Mutational analysis of a nanobody against an ATP-cone protein

The target is an ATP-cone domain-containing protein from Candidatus Jorgensenbacteria.

Target sequence: MAHLVIKRDGTQEPFDVGKIRHAIEAAAMEAKLSGERVAELVRDVSAVALECAGGRDEISTTELRDAILKELDVVEPFAAEAWRQHDRARRSWV

Starting nanobody, numbered sequentially along the chain: DVQLQASGGGSVQAGGSLRLSCVASQNISSFIFMGWYRQVPGSQRERVALILFSGTLYAGSVEGRFTISRDNAKNSIYLQMNNLKPEDSAVYYCRAYDGNDYWGQGTQVTVSS

Folding the sequences together gives this model.
Amino acid sequence: MAHLVIKRDGTQEPFDVGKIRHAIEAAAMEAKLSGERVAELVRDVSAVALECAGGRDEISTTELRDAILKELDVVEPFAAEAWRQHDRARRSWV
Amino acid sequence: DVQLQASGGGSVQAGGSLRLSCVASQNISSFIFMGWYRQVPGSQRERVALILFSGTLYAGSVEGRFTISRDNAKNSIYLQMNNLKPEDSAVYYCRAYDGNDYWGQGTQVTVSS
């Protein structure tokens, strides 16, 4: 069953774990984490995002982003801040 | 290898309560998440409750009635199930994830009208 992401403007697109993994990677690299820590965060936090989106047909980008950021705030706060800085610059990764 | 042992199932009348336990063979503080899933014969396993570093998540059908909790000292998670309904009848499985998936053997919950 395909999962859809509902954007803030109401448009839909397919759920794309690659976009999520890329966003986590970029945030972790911006936080200047080691390559090993970046890979670990990409694996672990993307798995959390997949579980949050699981068991439903669609999820909003806001809900998905909030879940990812809540997890990052606990496990790697500097990456969470890098992600938020990107959002403030209107360059959303997700 | 990680072993998960689920227990606490049984038969109850509608409106009753049960508490499920899942004991891990290792320290659970390192798992990225743990959770409870349930399955009726002929259906896919569905997520009931999930516990993360950042908090908890519930299936909409159980929110307000079920509570997941964790006790790191006992290497255990629990599912408190209140106001049980016949549609809650299923085999309940605990899950742990650390990059690999680990599943318990399941415990049967049967809710009678």

All structures and effects described here are computed by a structural model and have not been verified by measurement.

The first candidate combines F53R in CDR2 with D98S in CDR3. Phe53 lies against the target's Glu71, Val74 and Val75, while Asp98 has no steady contact. The pair is favored by the calculation and becomes the working design. Arg53 only grazes those three residues and Ser98 stays clear of the target. Added positive charge may suit this acidic surface, but neither mutation can be credited alone.

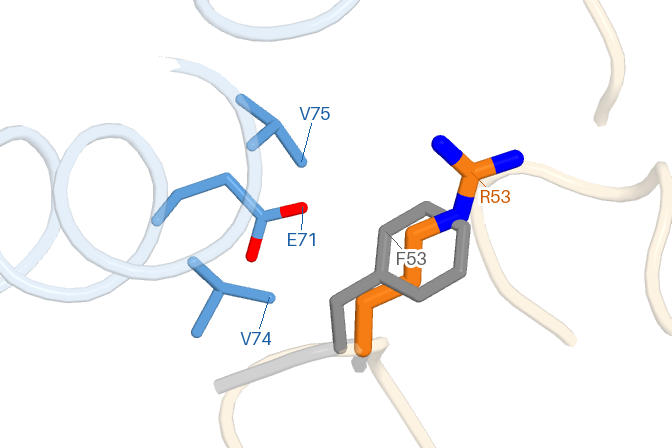
F53R beside the target's Glu71, Val74 and Val75, with the old side chain gray, the new one orange and target residues blue. Here and below, any dashes link polar atoms that lie close in one sampled model; only those that persist from model to model count as bonds in the text.

L52I and Y58L both fall in CDR2, where Leu52 touches the target's Val48 and Tyr58 makes no lasting contact. Together they are predicted to stabilize the complex, and both are carried forward. Ile52 still meets Val48 and Leu58 remains uninvolved, so the contacts leave the gain unexplained.

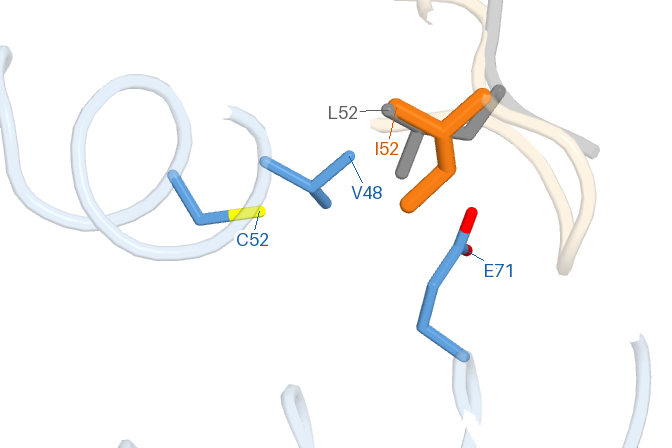
L52I with the target's Val48, Cys52 and Glu71.

L57A shortens a CDR2 leucine that rests on the target's Cys52. The calculation disfavors it, and the leucine stays. Ala57 makes no steady contact, suggesting that a methyl group is too short to preserve this hydrophobic packing.

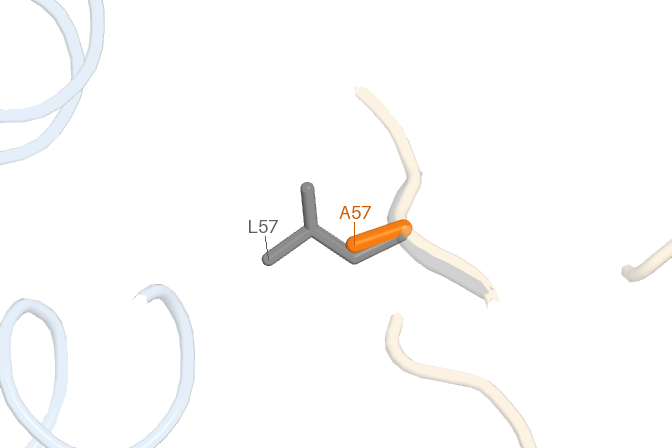
L57A, with the old binder laid onto the new pose and no target residue near enough to draw.

In CDR3, Y97W replaces a tyrosine that sits against the target's Ala47. This candidate is strongly disfavored by the calculation and is set aside. The model cannot place the nanobody with confidence, perhaps because the larger indole fits poorly against the helix.

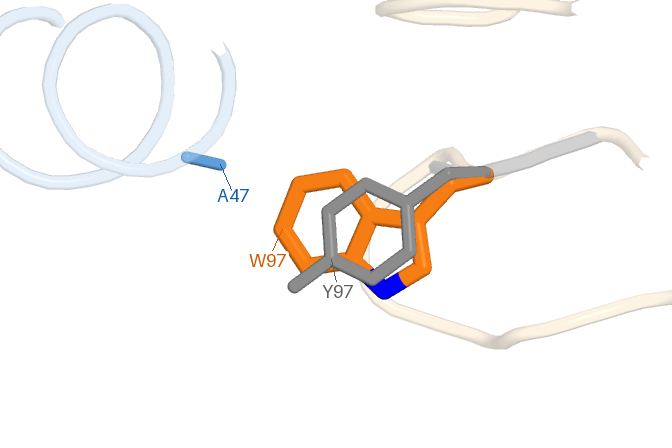
Y97W laid onto the earlier pose, with the target's Ala47.

The next candidate pairs S54G with L57A. In CDR2, Ser54 touches the target's Lys70 and Glu71 and hydrogen-bonds to Glu71 through both backbone and side chain, while Leu57 covers the target's Cys52. A large destabilization of the complex is predicted, and neither mutation is kept. No reliable binding geometry emerges. Since L57A alone costs less, glycine probably adds to the loss by removing the hydroxyl and loosening the loop.

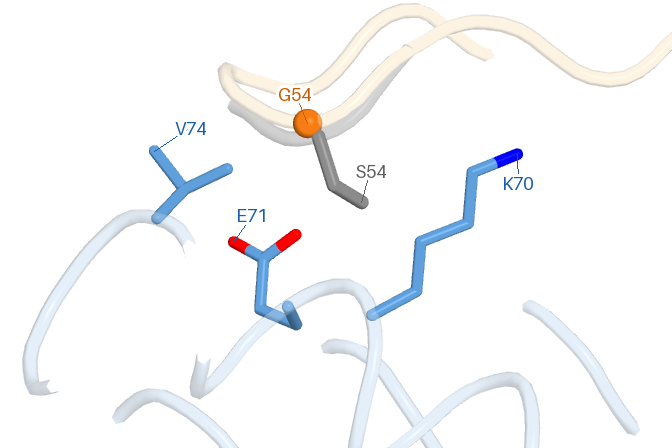
S54G laid onto the earlier pose, with the target's Lys70, Glu71 and Val74.

L57Y exchanges the leucine on the target's Cys52 for an aromatic residue. It is predicted to destabilize the complex and is not retained. Tyr57 still reaches Cys52, and the binder's Arg53 gains a salt bridge to Glu71 and contact with Val74, but Ser54 loses its packing and both hydrogen bonds with Glu71. The ring may shift CDR2 at a cost that the new contacts do not repay.

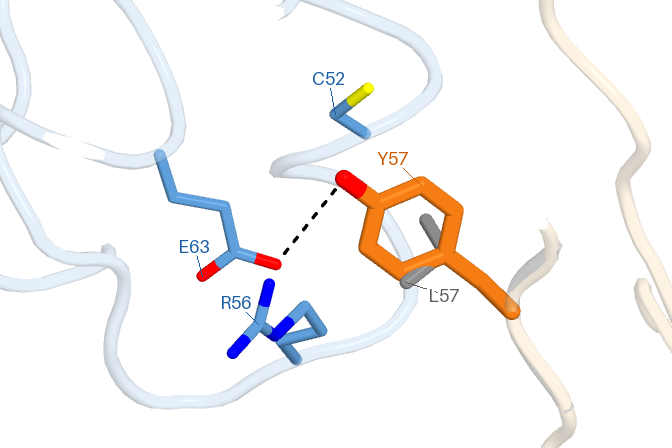
L57Y with the target's Cys52, Arg56 and Glu63, the old binder laid onto the new pose.

R53K alters Arg53, which in the working design leans on the target's Val75. The lysine is disfavored by the calculation, so arginine remains. The nanobody adopts a different pose, in which Lys53 lies against the target's Glu51 and forms a backbone hydrogen bond with it. Positive charge alone therefore seems insufficient, and arginine's reach or flat guanidinium group may matter.

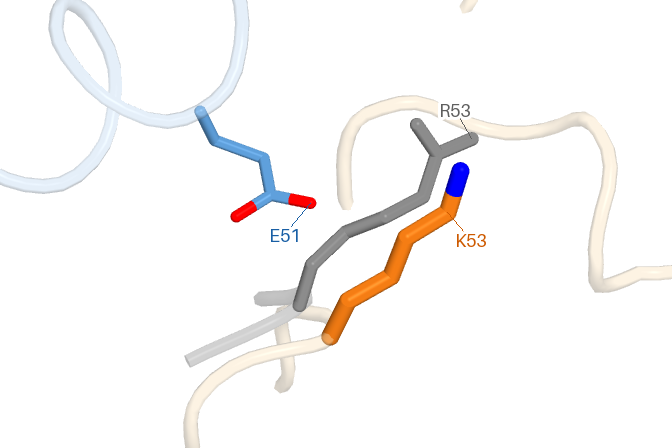
R53K with the target's Glu51, the old binder laid onto the new pose.

F33V and R53F change the CDR1 phenylalanine on the target's Glu51 and the arginine on its Val75. The calculation strongly disfavors the combination, leaving the working design unchanged. The nanobody's placement becomes uncertain. Because the starting design accommodates Phe53, loss of the ring at position 33 is the likelier cause, although it is not isolated here.

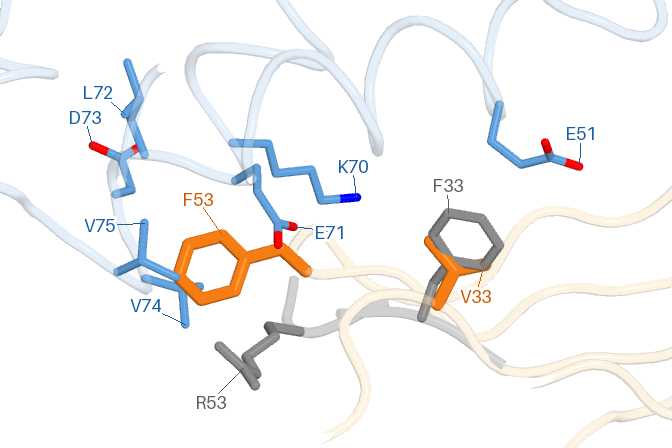
R53F and F33V laid onto the earlier pose, with the target's Glu51 and Lys70 through Val75.

Y97I substitutes a branched aliphatic side chain for the tyrosine on the target's Ala47. The complex is predicted to be greatly destabilized, and Tyr97 is kept. As with tryptophan, no dependable pose is found, which suggests that this site needs tyrosine's shape or hydroxyl more than hydrophobic bulk.

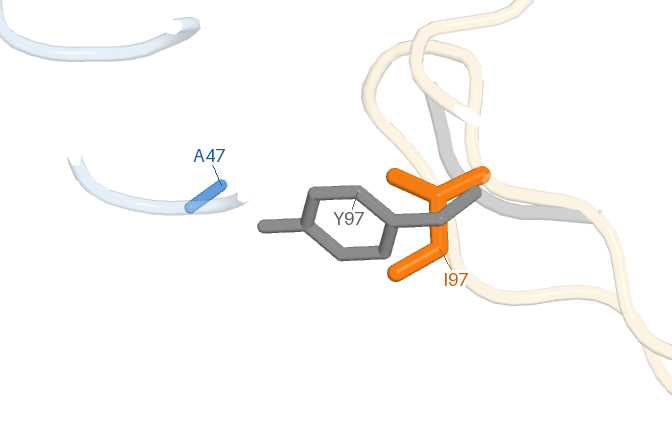
Y97I laid onto the earlier pose, with the target's Ala47.

With S54W, an indole replaces the serine that touches the target's Lys70 and hydrogen-bonds to Glu71. This mutation is heavily disfavored by the calculation and is dropped. The nanobody binds differently in the model, with Trp54 merely brushing the target's Glu51. The broad, rigid ring probably cannot fit where the serine sat.

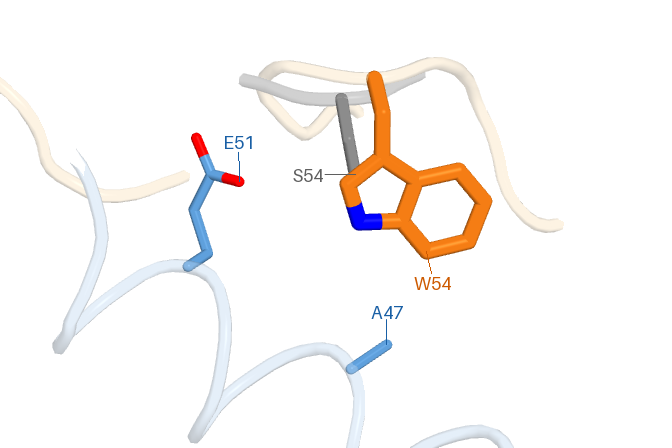
S54W with the target's Ala47 and Glu51, the old binder laid onto the new pose.

Another candidate joins R53S to Y97F, changing the residues that meet the target's Val75 and Ala47, respectively. It is predicted to destabilize the complex, so both are discarded. In the altered pose, Ser53 hydrogen-bonds to the target's Glu51 through backbone and side chain, and Phe97 moves to the target's Cys52 and Ala67. Loss of either the long basic side chain or the tyrosine hydroxyl could account for the shift.

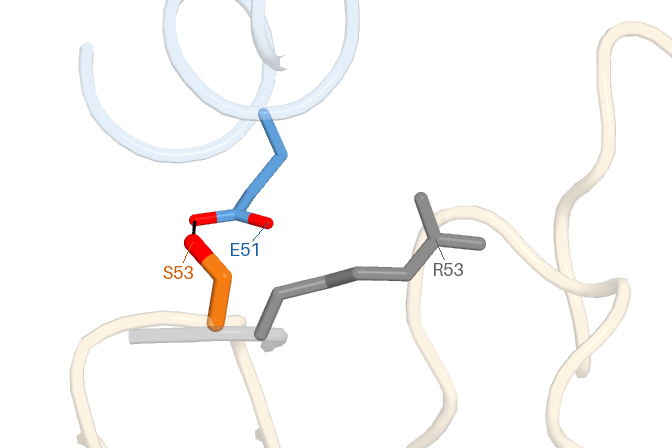
R53S with the target's Glu51, the old binder laid onto the new pose.

L50A trims a CDR2 leucine that presses on the target's Glu51. The calculation favors this candidate, which becomes the working design. Ala50 has no steady contact in this model, but the binder's Phe33 gains packing on the target's Ala47, and Arg53 on Glu71 and Val74. Removing bulk beside the charged Glu51 may let the neighboring side chains settle closer.

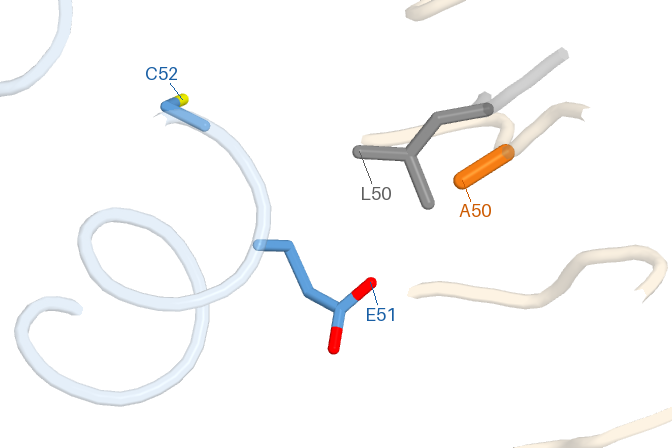
L50A with the target's Glu51 and Cys52.

S54M lengthens Ser54, whose only steady contact in the current working design is the target's Lys70. Methionine is predicted to stabilize the complex and is adopted. It extends across the target's Asp66, Ala67 and Lys70. A slender, flexible side chain can plausibly follow this helical surface, covering it as glycine cannot while avoiding the bulk of tryptophan.

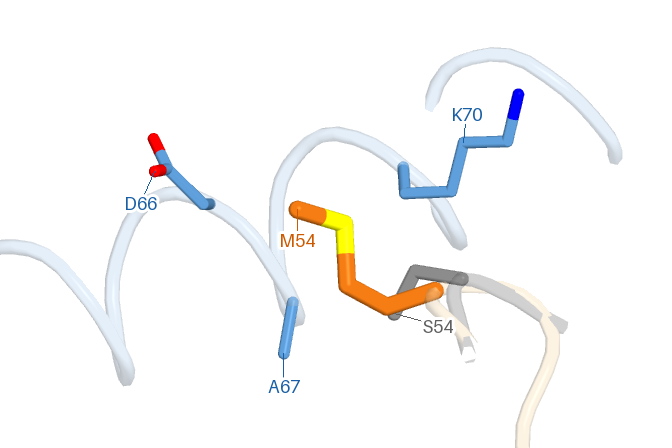
S54M with the target's Asp66, Ala67 and Lys70, the old binder laid onto the new pose.

F33T replaces a ring that now spans the target's Ala47, Val48 and Glu51. The threonine is disfavored by the calculation and is not carried forward. Thr33 reaches only Glu51, and the binder's Tyr37 and Ala50, which by this stage both pack against Glu51, cease to do so. The phenyl ring appears both to cover the hydrophobic patch and to support adjacent contacts.

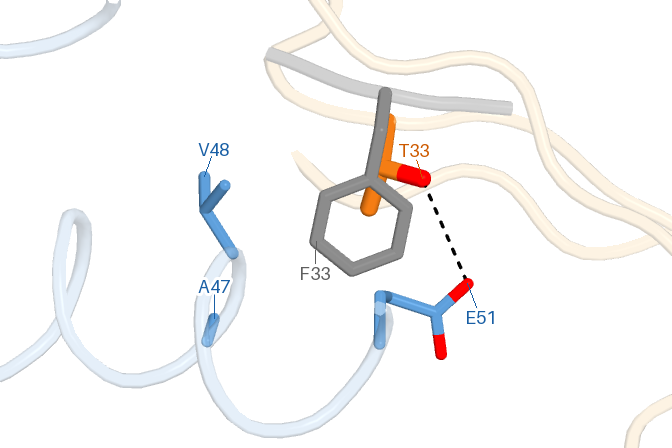
F33T with the target's Ala47, Val48 and Glu51.

F33Y is then combined with R53K. Phe33 covers the target's Ala47, Val48 and Glu51, while Arg53 touches Glu71 and Val74 and forms a salt bridge with Glu71. The pair is predicted to destabilize the complex severely, and both are rejected. The model yields no trustworthy arrangement. Lysine alone cost less in an earlier design, so a hydroxyl crowding the hydrophobic patch may contribute, though the effects cannot be separated.

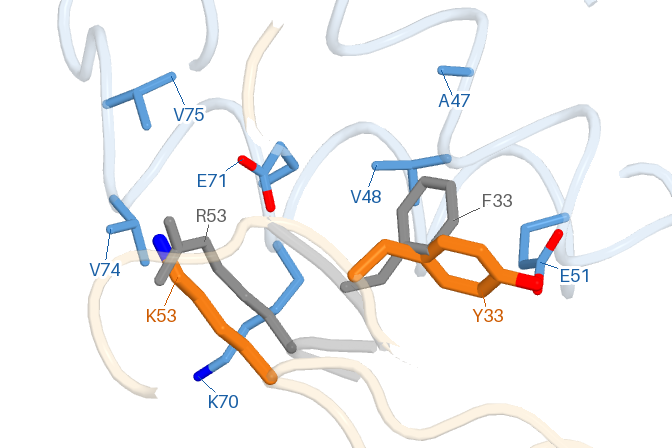
R53K and F33Y laid onto the earlier pose, with the target's Ala47, Val48, Glu51, Lys70, Glu71, Val74 and Val75.

D101T changes a CDR3 aspartate that has no steady contact with the target. The calculation is essentially indifferent, and the working design stands. Thr101 likewise stays off the interface, which probably explains the lack of effect.

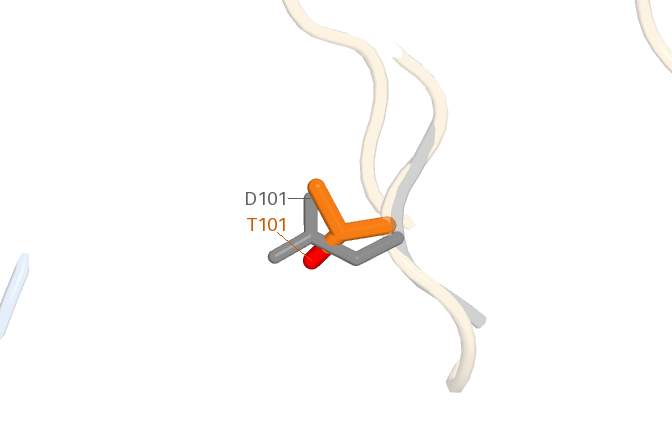
D101T, with no target residue near enough to draw.

The best design overall carries L50A, L52I, F53R, S54M, Y58L and D98S. It is strongly favored by the calculation over the starting nanobody, and its interface is predicted with confidence.

Final sequence: DVQLQASGGGSVQAGGSLRLSCVASQNISSFIFMGWYRQVPGSQRERVAAIIRMGTLLAGSVEGRFTISRDNAKNSIYLQMNNLKPEDSAVYYCRAYSGNDYWGQGTQVTVSS

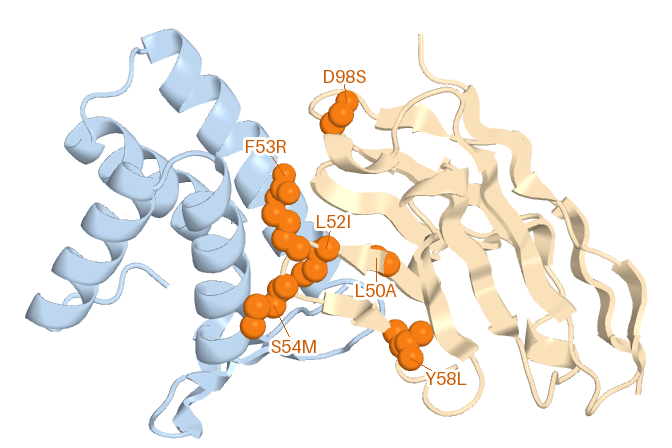
The final complex, with the target pale blue, the binder pale orange and side chains that differ from the start as orange spheres.

The predictions favor a binder that surrounds the target's Glu51 with polar partners: a salt bridge from Arg95, a hydrogen bond from Tyr37 and another from Arg47 to the glutamate's backbone. These three were never mutated, so their importance is inferred from structure alone. The same holds for the binder's Ile32 on the target's Asp44, and for its Ala59 and Gly60 against the target's loop residue Gly55.

Along the Glu51 helix, the predictions favor phenylalanine at binder position 33 over the target's Ala47 and Val48, an aliphatic residue at 52 against Val48, and leucine at 57 on the target's Cys52. Position 50 does better with small alanine than with leucine. Position 97 calls for tyrosine, which in the final model covers the target's Ala47 and hydrogen-bonds to Asp44. On the neighboring helix, the preferred partners are arginine at binder position 53 for Glu71 and Val74, and flexible methionine at 54 for Asp66, Ala67 and Lys70. The calculations argue against shrinking positions 33 or 57, placing large rings at 54 or 57, substituting lysine for Arg53, and replacing Tyr97.